A nanobody against a TfoX/Sxy family regulator

The target is the TfoX/Sxy family transcriptional regulator of competence genes from Terracoccus luteus, possibly a single domain of it.

Target sequence: MSTSDEAGVQAVDEARESFVDLLPMGPDIELRRMFGTLAALVDGHVFALVLGDQIGVKVGEAGRSELSRMPGSAPLLLGGRPMVSFPALPPGLDDDEVHAWLSRARDHVVAHPPQPRRRRR

Starting nanobody, numbered sequentially along the chain: QVQLVESGGRLVQTGGSLRLSCAASGDLSKIYVMGWFRQAPGKEREFVAAIGWIIGKTYYADSVAGRFTISRDNAKNTVALQMNSLKPEDTAIYYCAALFEDEGGDLHIYWGQGTQVTVSS

The predicted pose of the binder on its target:
Amino acid sequence: MSTSDEAGVQAVDEARESFVDLLPMGPDIELRRMFGTLAALVDGHVFALVLGDQIGVKVGEAGRSELSRMPGSAPLLLGGRPMVSFPALPPGLDDDEVHAWLSRARDHVVAHPPQPRRRRR
Amino acid sequence: QVQLVESGGRLVQTGGSLRLSCAASGDLSKIYVMGWFRQAPGKEREFVAAIGWIIGKTYYADSVAGRFTISRDNAKNTVALQMNSLKPEDTAIYYCAALFEDEGGDLHIYWGQGTQVTVSS
């Protein structure tokens, strides 16, 4: 994926750096590139990702509803399709807030034990 | 399950053209994007092009922009990569890939088997 706008390049870099720096740590945490996203996985399940200048978090319906009401809320679009399971964090959150949302996403996915899932490569 | 089958890779001369095709089958309702990656000997697999499965928005790596065109055929569930003005540096195994969301909201990449493209000088 290409970036050609200097302001857009800076925002993408900042979002990716924030995502990586603020992830909850643990031996079961993995990062994986997925079609221009960087995804964070816990026990093999994606709980968060960064796409462009946005961070999406899998926080369940309650968390999705909460995020949708925050100022600056916008859907995370991949290929033009809204990623309903991964609502985007609004702009302007500080580091502690971003870390808290990432941790909540990790905890949400851990608390909902894996369903039988498709074979991984 | 989603299955991806590539075809069309072969030997071509510098400056030539080649069209790769990828047929998708199985449960396609949860695909966000499909696209192409490539891997040259001794290098990491790199992004080439992608197309949104529903909206059809296209994405290209800088190295192929203006020379390659990705498209889809909705009736046949295929994605094609038209490669023009080929260079020796385009020599690689080309992999079709799809970003898919399962019933639990987990994201996966499905990969095809790969098709060899060789561009002779």

However plausible they seem, the structures and binding effects described here are computed predictions, not measurements.

The first step makes two replacements in the binder, I55Y and G104D, and the predicted hold on the target tightens. In CDR2, Y55 lies against the target's G80, as the isoleucine did. In CDR3, D104 keeps the glycine's backbone hydrogen bond to the target's K58. These contacts do not explain the gain, and neither replacement can be credited alone. The design carrying both becomes the reference, the best so far, on which the next step is made.

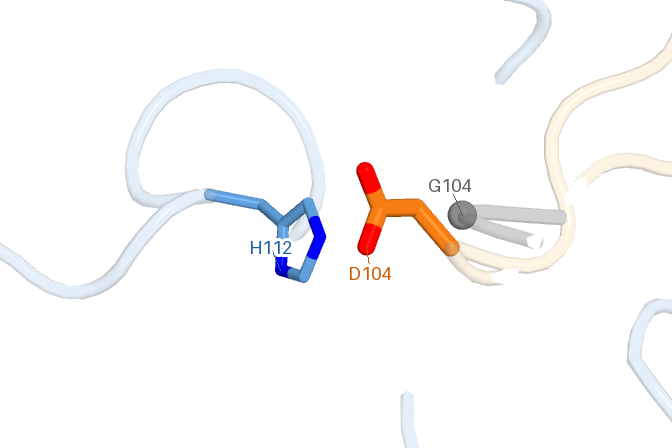
G104D is shown near the target's H112, with the old side chain gray, the new one orange and target residues blue. These views use one predicted model apiece and draw its polar contacts as dashes; the text goes by what most predictions agree on, which may be fewer bonds.

Y55F merits a look because it leaves predicted binding about where it was. Phenylalanine rests on the target's G80 just as tyrosine does, which suggests that the tyrosine hydroxyl contributes little. The reference keeps Y55.

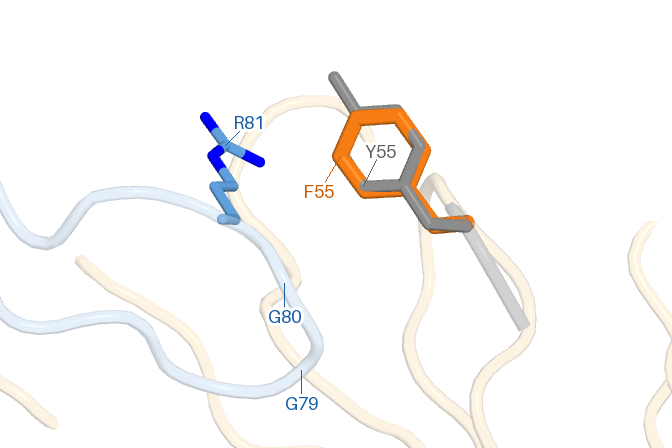
Y55F is shown with the target's G79, G80 and R81.

With K30G, the binder is predicted to bind more tightly. This CDR1 position only grazes the target's R81, before and after, and the binder's distant I109 loses its contact with target F35. The contacts offer no clear explanation, although removing a positive charge near an arginine could help, as could glycine's backbone freedom. G30 is carried forward.

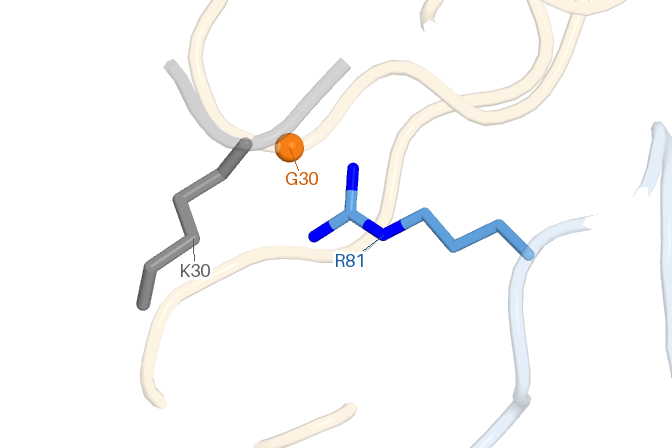
K30G is shown with the target's R81.

For the W53L variant, the predicted strength of binding shrinks. Neither residue at this CDR2 position makes a lasting contact with the target, and the binder's I109 even regains target F35. The cause may be indirect, with the large indole ring helping to shape the loop. W53 stays.

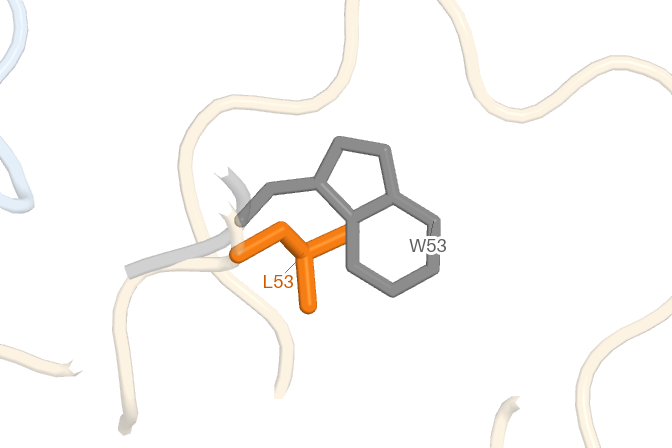
W53L is shown with no target residue near enough to be drawn.

The next replacement is Y55D, and the computed hold becomes tighter. Where tyrosine simply lay on the target's G80, aspartate packs against G79 and G80, forms a backbone-to-backbone hydrogen bond with G79 and hydrogen-bonds to the backbone of G80. Its binder neighbor I54 also gains a backbone bond with G79 and packs on G80, while L99 in CDR3 loses touch with target L78.

Glycines leave their backbone exposed, so a short polar side chain plausibly suits this target loop better than an aromatic ring does. D55 enters the reference.

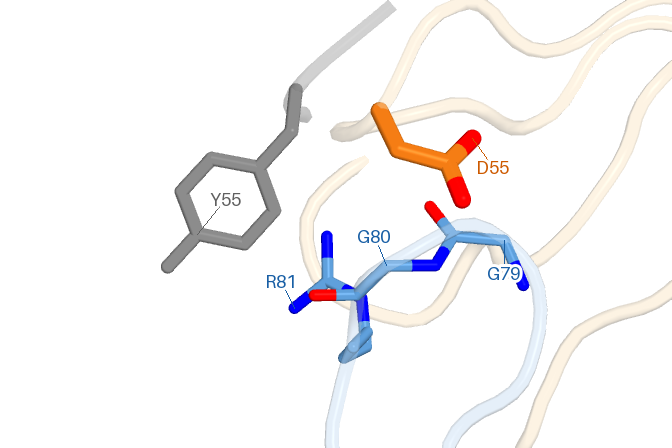
Y55D is shown with the target's G79, G80 and R81.

G105E is of interest because it hardly moves predicted binding. The CDR3 glycine only skims the target's K58, S85 and F86. Glutamate adds a salt bridge to R64, a backbone hydrogen bond to K58, and both packing and a hydrogen bond with S85. Meanwhile the binder's L107 loses target F86, and L99 regains L78. The new polar bonds may only repay the cost of taking a charged group out of water and disturbing the nearby packing. G105 is retained.

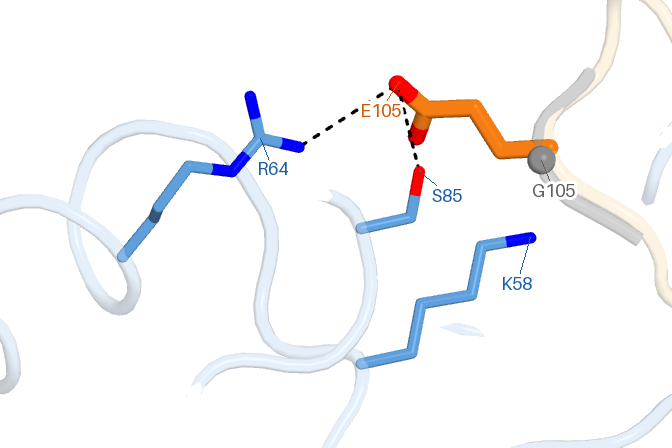
G105E is shown with the target's K58, R64 and S85.

Given I109V, the binder is expected to bind much as the reference does. In CDR3, isoleucine packs against the target's M34, whereas valine touches both M34 and F35, and the binder's L99 again reaches L78. Either branched hydrophobic side chain appears adequate for this nonpolar patch. The reference keeps I109.

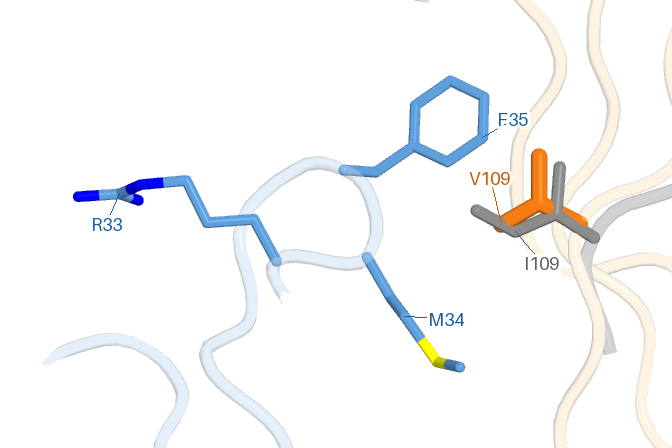
I109V is shown with the target's R33, M34 and F35.

For the variant combining L99M and D106T in CDR3, predicted binding strength falls sharply. Methionine keeps the target's F35 but trades M34 for L78. Threonine keeps only P114, giving up the aspartate's packing on H45 and its hydrogen bonds to H45 and the V46 backbone. The binder's D104 also loses its bond to K58, while framework F47 comes against target F35. The loss of polar anchoring is a plausible cause, but the two replacements cannot be separated. Neither is kept.

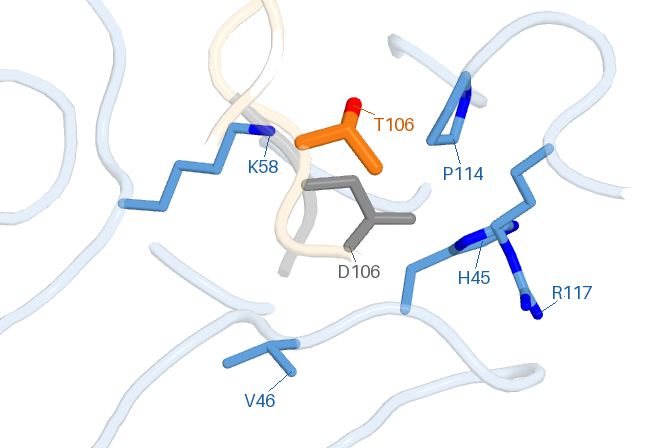
D106T is shown with the target's H45, V46, K58, P114 and R117.

The following step makes E101L, and the predicted hold is far looser. This CDR3 glutamate hydrogen-bonds to the target's S85; leucine cannot, and merely brushes S85 and F86. Further along the loop, D104 and D106 lose their hydrogen bonds to target K58 and H45, and L99 exchanges M34 for L78. A new bond from the binder's Y32 to the backbone of target P82 does not compensate. E101 seems to hold much of CDR3 in position, and it stays.

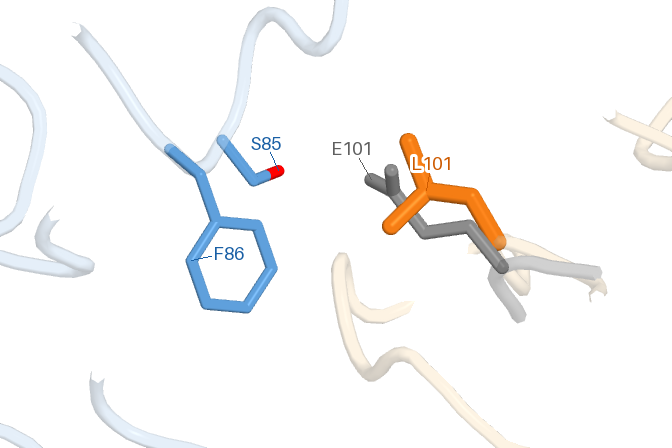
E101L is shown with the target's S85 and F86.

The pairing of I54G with I109V deserves a look because predicted binding remains about level. In CDR2, G54 loses the isoleucine's packing on the target's G80 but preserves the backbone bond with G79. V109 touches target M34 and F35, and L99 regains L78, as in the earlier valine variant. Since I109V alone was neutral, the side chain at 54 appears dispensable, perhaps because the useful contact comes from its main chain. The reference is unchanged.

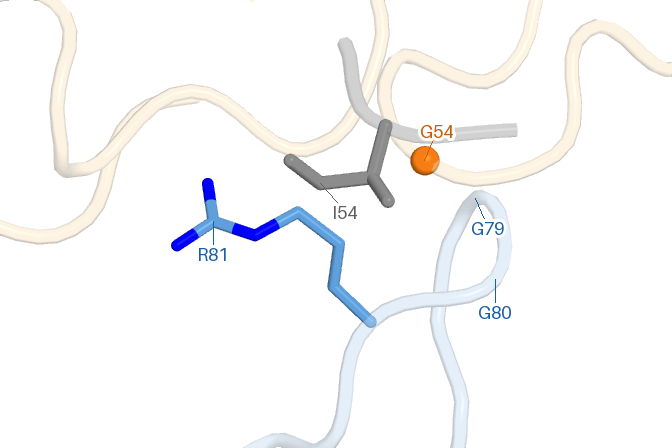
I54G is shown with the target's G79, G80 and R81.

With G52N, the binder is modelled as binding more loosely. The CDR2 glycine scarcely reaches the target's G79, whereas asparagine packs against it. However, the binder's I54 loses its backbone bond with G79 and its packing on G80, and D55 loses its bond to the G80 backbone. The added side chain probably props the two loops apart. G52 is retained.

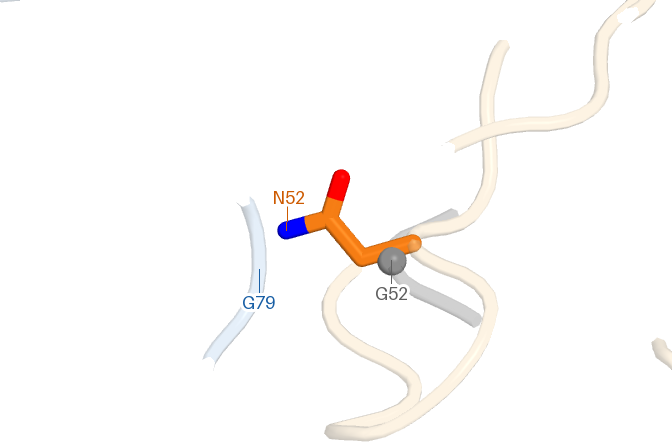
G52N is shown with the target's G79.

For the D104T variant, the predicted strength of binding persists. Both CDR3 residues pack against the target's P114 and hydrogen-bond to K58 through their own backbone. That bond needs no carboxylate, which may be why the negative charge can go without penalty. D104 remains in the reference.

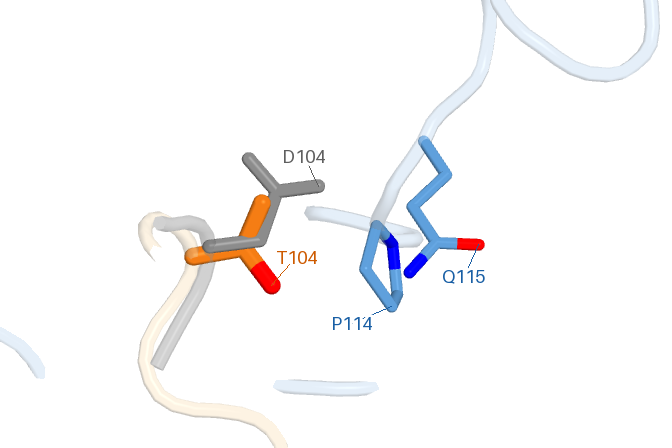
D104T is shown with the target's P114 and Q115.

Next comes Y32M, and the computed hold loosens greatly. In CDR1, methionine touches the same target residues as tyrosine, L78, R81 and M83, and the binder's F47 gains a contact with target F35. The contacts alone do not account for the loss. A broad, rigid ring may fill the space among these side chains better than a thin, flexible chain can. Y32 stays.

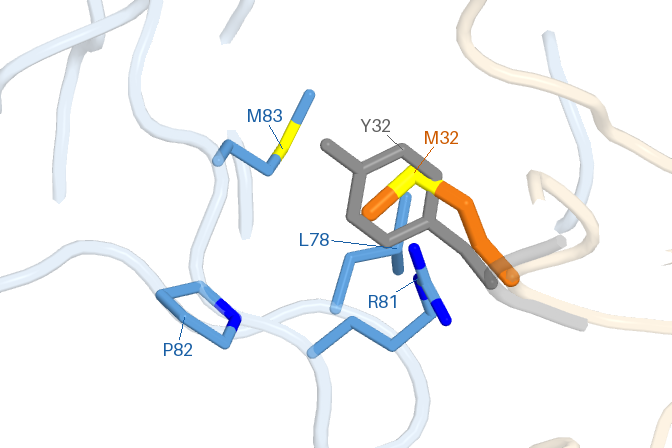
Y32M is shown with the target's L78, R81, P82 and M83.

The combination of V33P and D55N is worth examining because it severely impairs predicted binding. In CDR1, proline still packs on the target's F35 and L78. In CDR2, asparagine keeps the aspartate's packing and its backbone bond with G79, but loses the bond to the G80 backbone. Framework F37 and F47 now touch target M34, and F47 also touches F35, while L99 loses M34 and D106 no longer packs on H45.

Proline's constrained backbone, the missing hydrogen bond or both could be responsible. Neither replacement is carried forward.

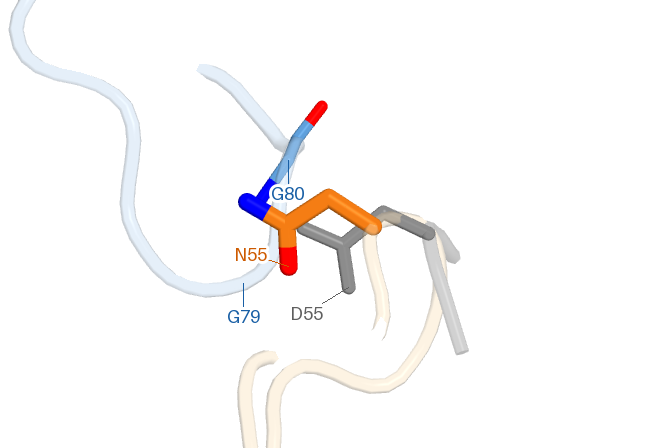
D55N is shown with the target's G79 and G80.

Given G35L, the binder is predicted to bind far more loosely. The glycine, at the end of CDR1, lies just within reach of the target's F35. Leucine packs on that ring, as F47 now does, but the binder's F37 and A97 lose it, and D106 stops packing on target H45. The glycine evidently leaves room for the ring, and a leucine probably crowds it out of its seat. G35 is kept.

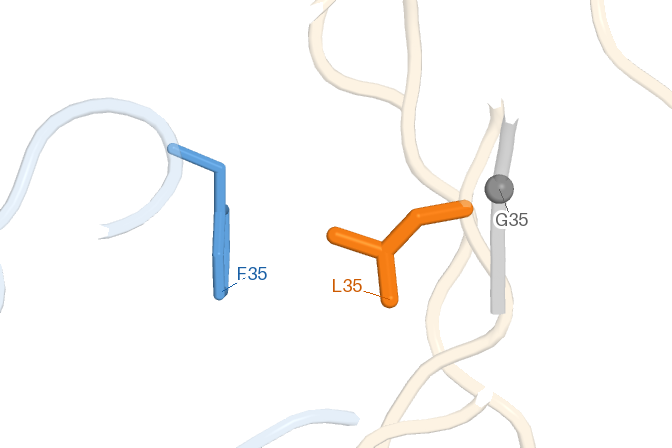
G35L is shown with the target's F35.

For the L107T variant, the expected strength of binding declines. The CDR3 leucine packs among the target's V46, M83 and F86, while the smaller, polar threonine only grazes M83 and F86. The whole binder shifts: I54 loses target G80, L99 loses M34 and D104 loses its bond to K58, while Y32 bonds to the P82 backbone and F47 meets M34 and F35. A full-sized hydrophobic side chain here seems to fix how the binder sits. L107 stays.

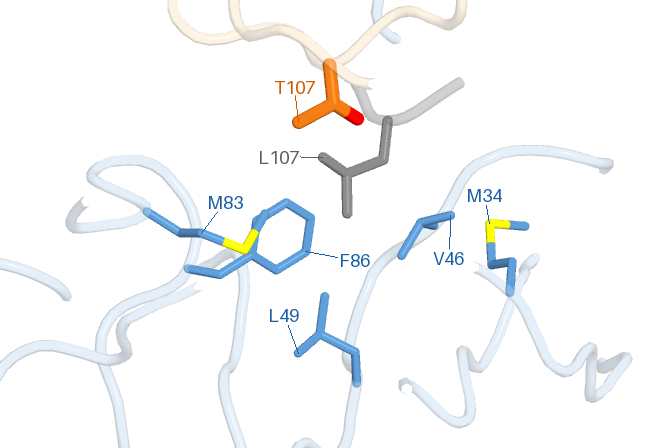
L107T is shown with the target's M34, V46, L49, M83 and F86.

A further step makes G105Y, and the predicted hold is much looser. Despite its size, tyrosine makes only glancing contact with the target's K58 and S85, and none with F86. Over in CDR1, the binder's I31 loses its backbone bond to target R81. Glutamate was tolerated at this CDR3 position, so glycine is not essential; the bulky ring may instead disturb the fit without adding polar bonds in return. G105 is retained.

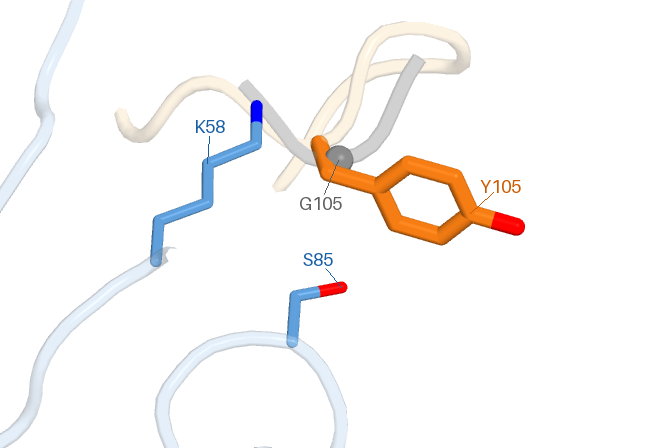
G105Y is shown with the target's K58 and S85.

The best design overall carries K30G, I55D and G104D. It is predicted to bind far better than the start, and its interface is modelled with confidence.

Final nanobody: QVQLVESGGRLVQTGGSLRLSCAASGDLSGIYVMGWFRQAPGKEREFVAAIGWIDGKTYYADSVAGRFTISRDNAKNTVALQMNSLKPEDTAIYYCAALFEDEDGDLHIYWGQGTQVTVSS

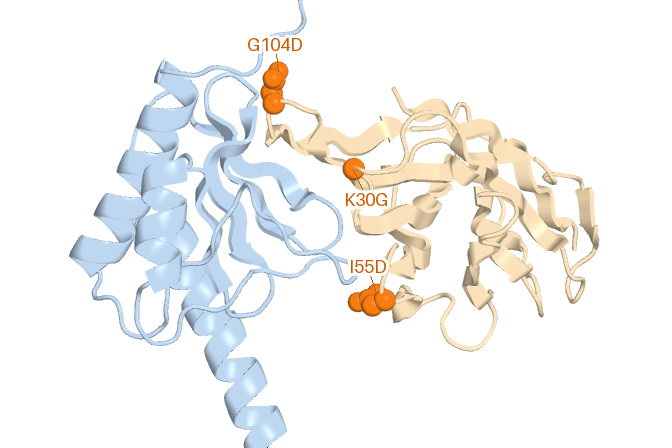
The final complex is shown with the target pale blue, the binder pale orange and the side chains that differ from the start as orange spheres.

The predictions favor a binder that surrounds the target's F35 with nonpolar residues, here V33, F37, A50, A97 and L99, while glycine at 35 leaves room for the ring. They favor an aromatic Y32 against target L78, R81 and M83, and a hydrophobic L107 against V46, M83 and F86. Either isoleucine or valine at 109 covers target M34.

Along the target's G79 to R81 loop, the preference is for close backbone contact: binder S29 and I31 bond to R81, and I54 and D55 to G79. Aspartate at 55, glycine at 30 and 52, and tryptophan at 53 fare best among the residues tried. In CDR3, the predictions favor a hydrogen-bonding E101 facing target S85, and probably D106 facing H45 and V46, although 106 was never changed alone. Positions 54 and 104, which bond through their backbone, are more forgiving.

The changes to avoid, on these predictions, are added bulk at binder positions 35 and 52, tyrosine at 105, loss of the rings at 32 and 53, a nonpolar residue at 101 and a small polar one at 107. A new contact appears to help only when the surrounding interface can stay in place.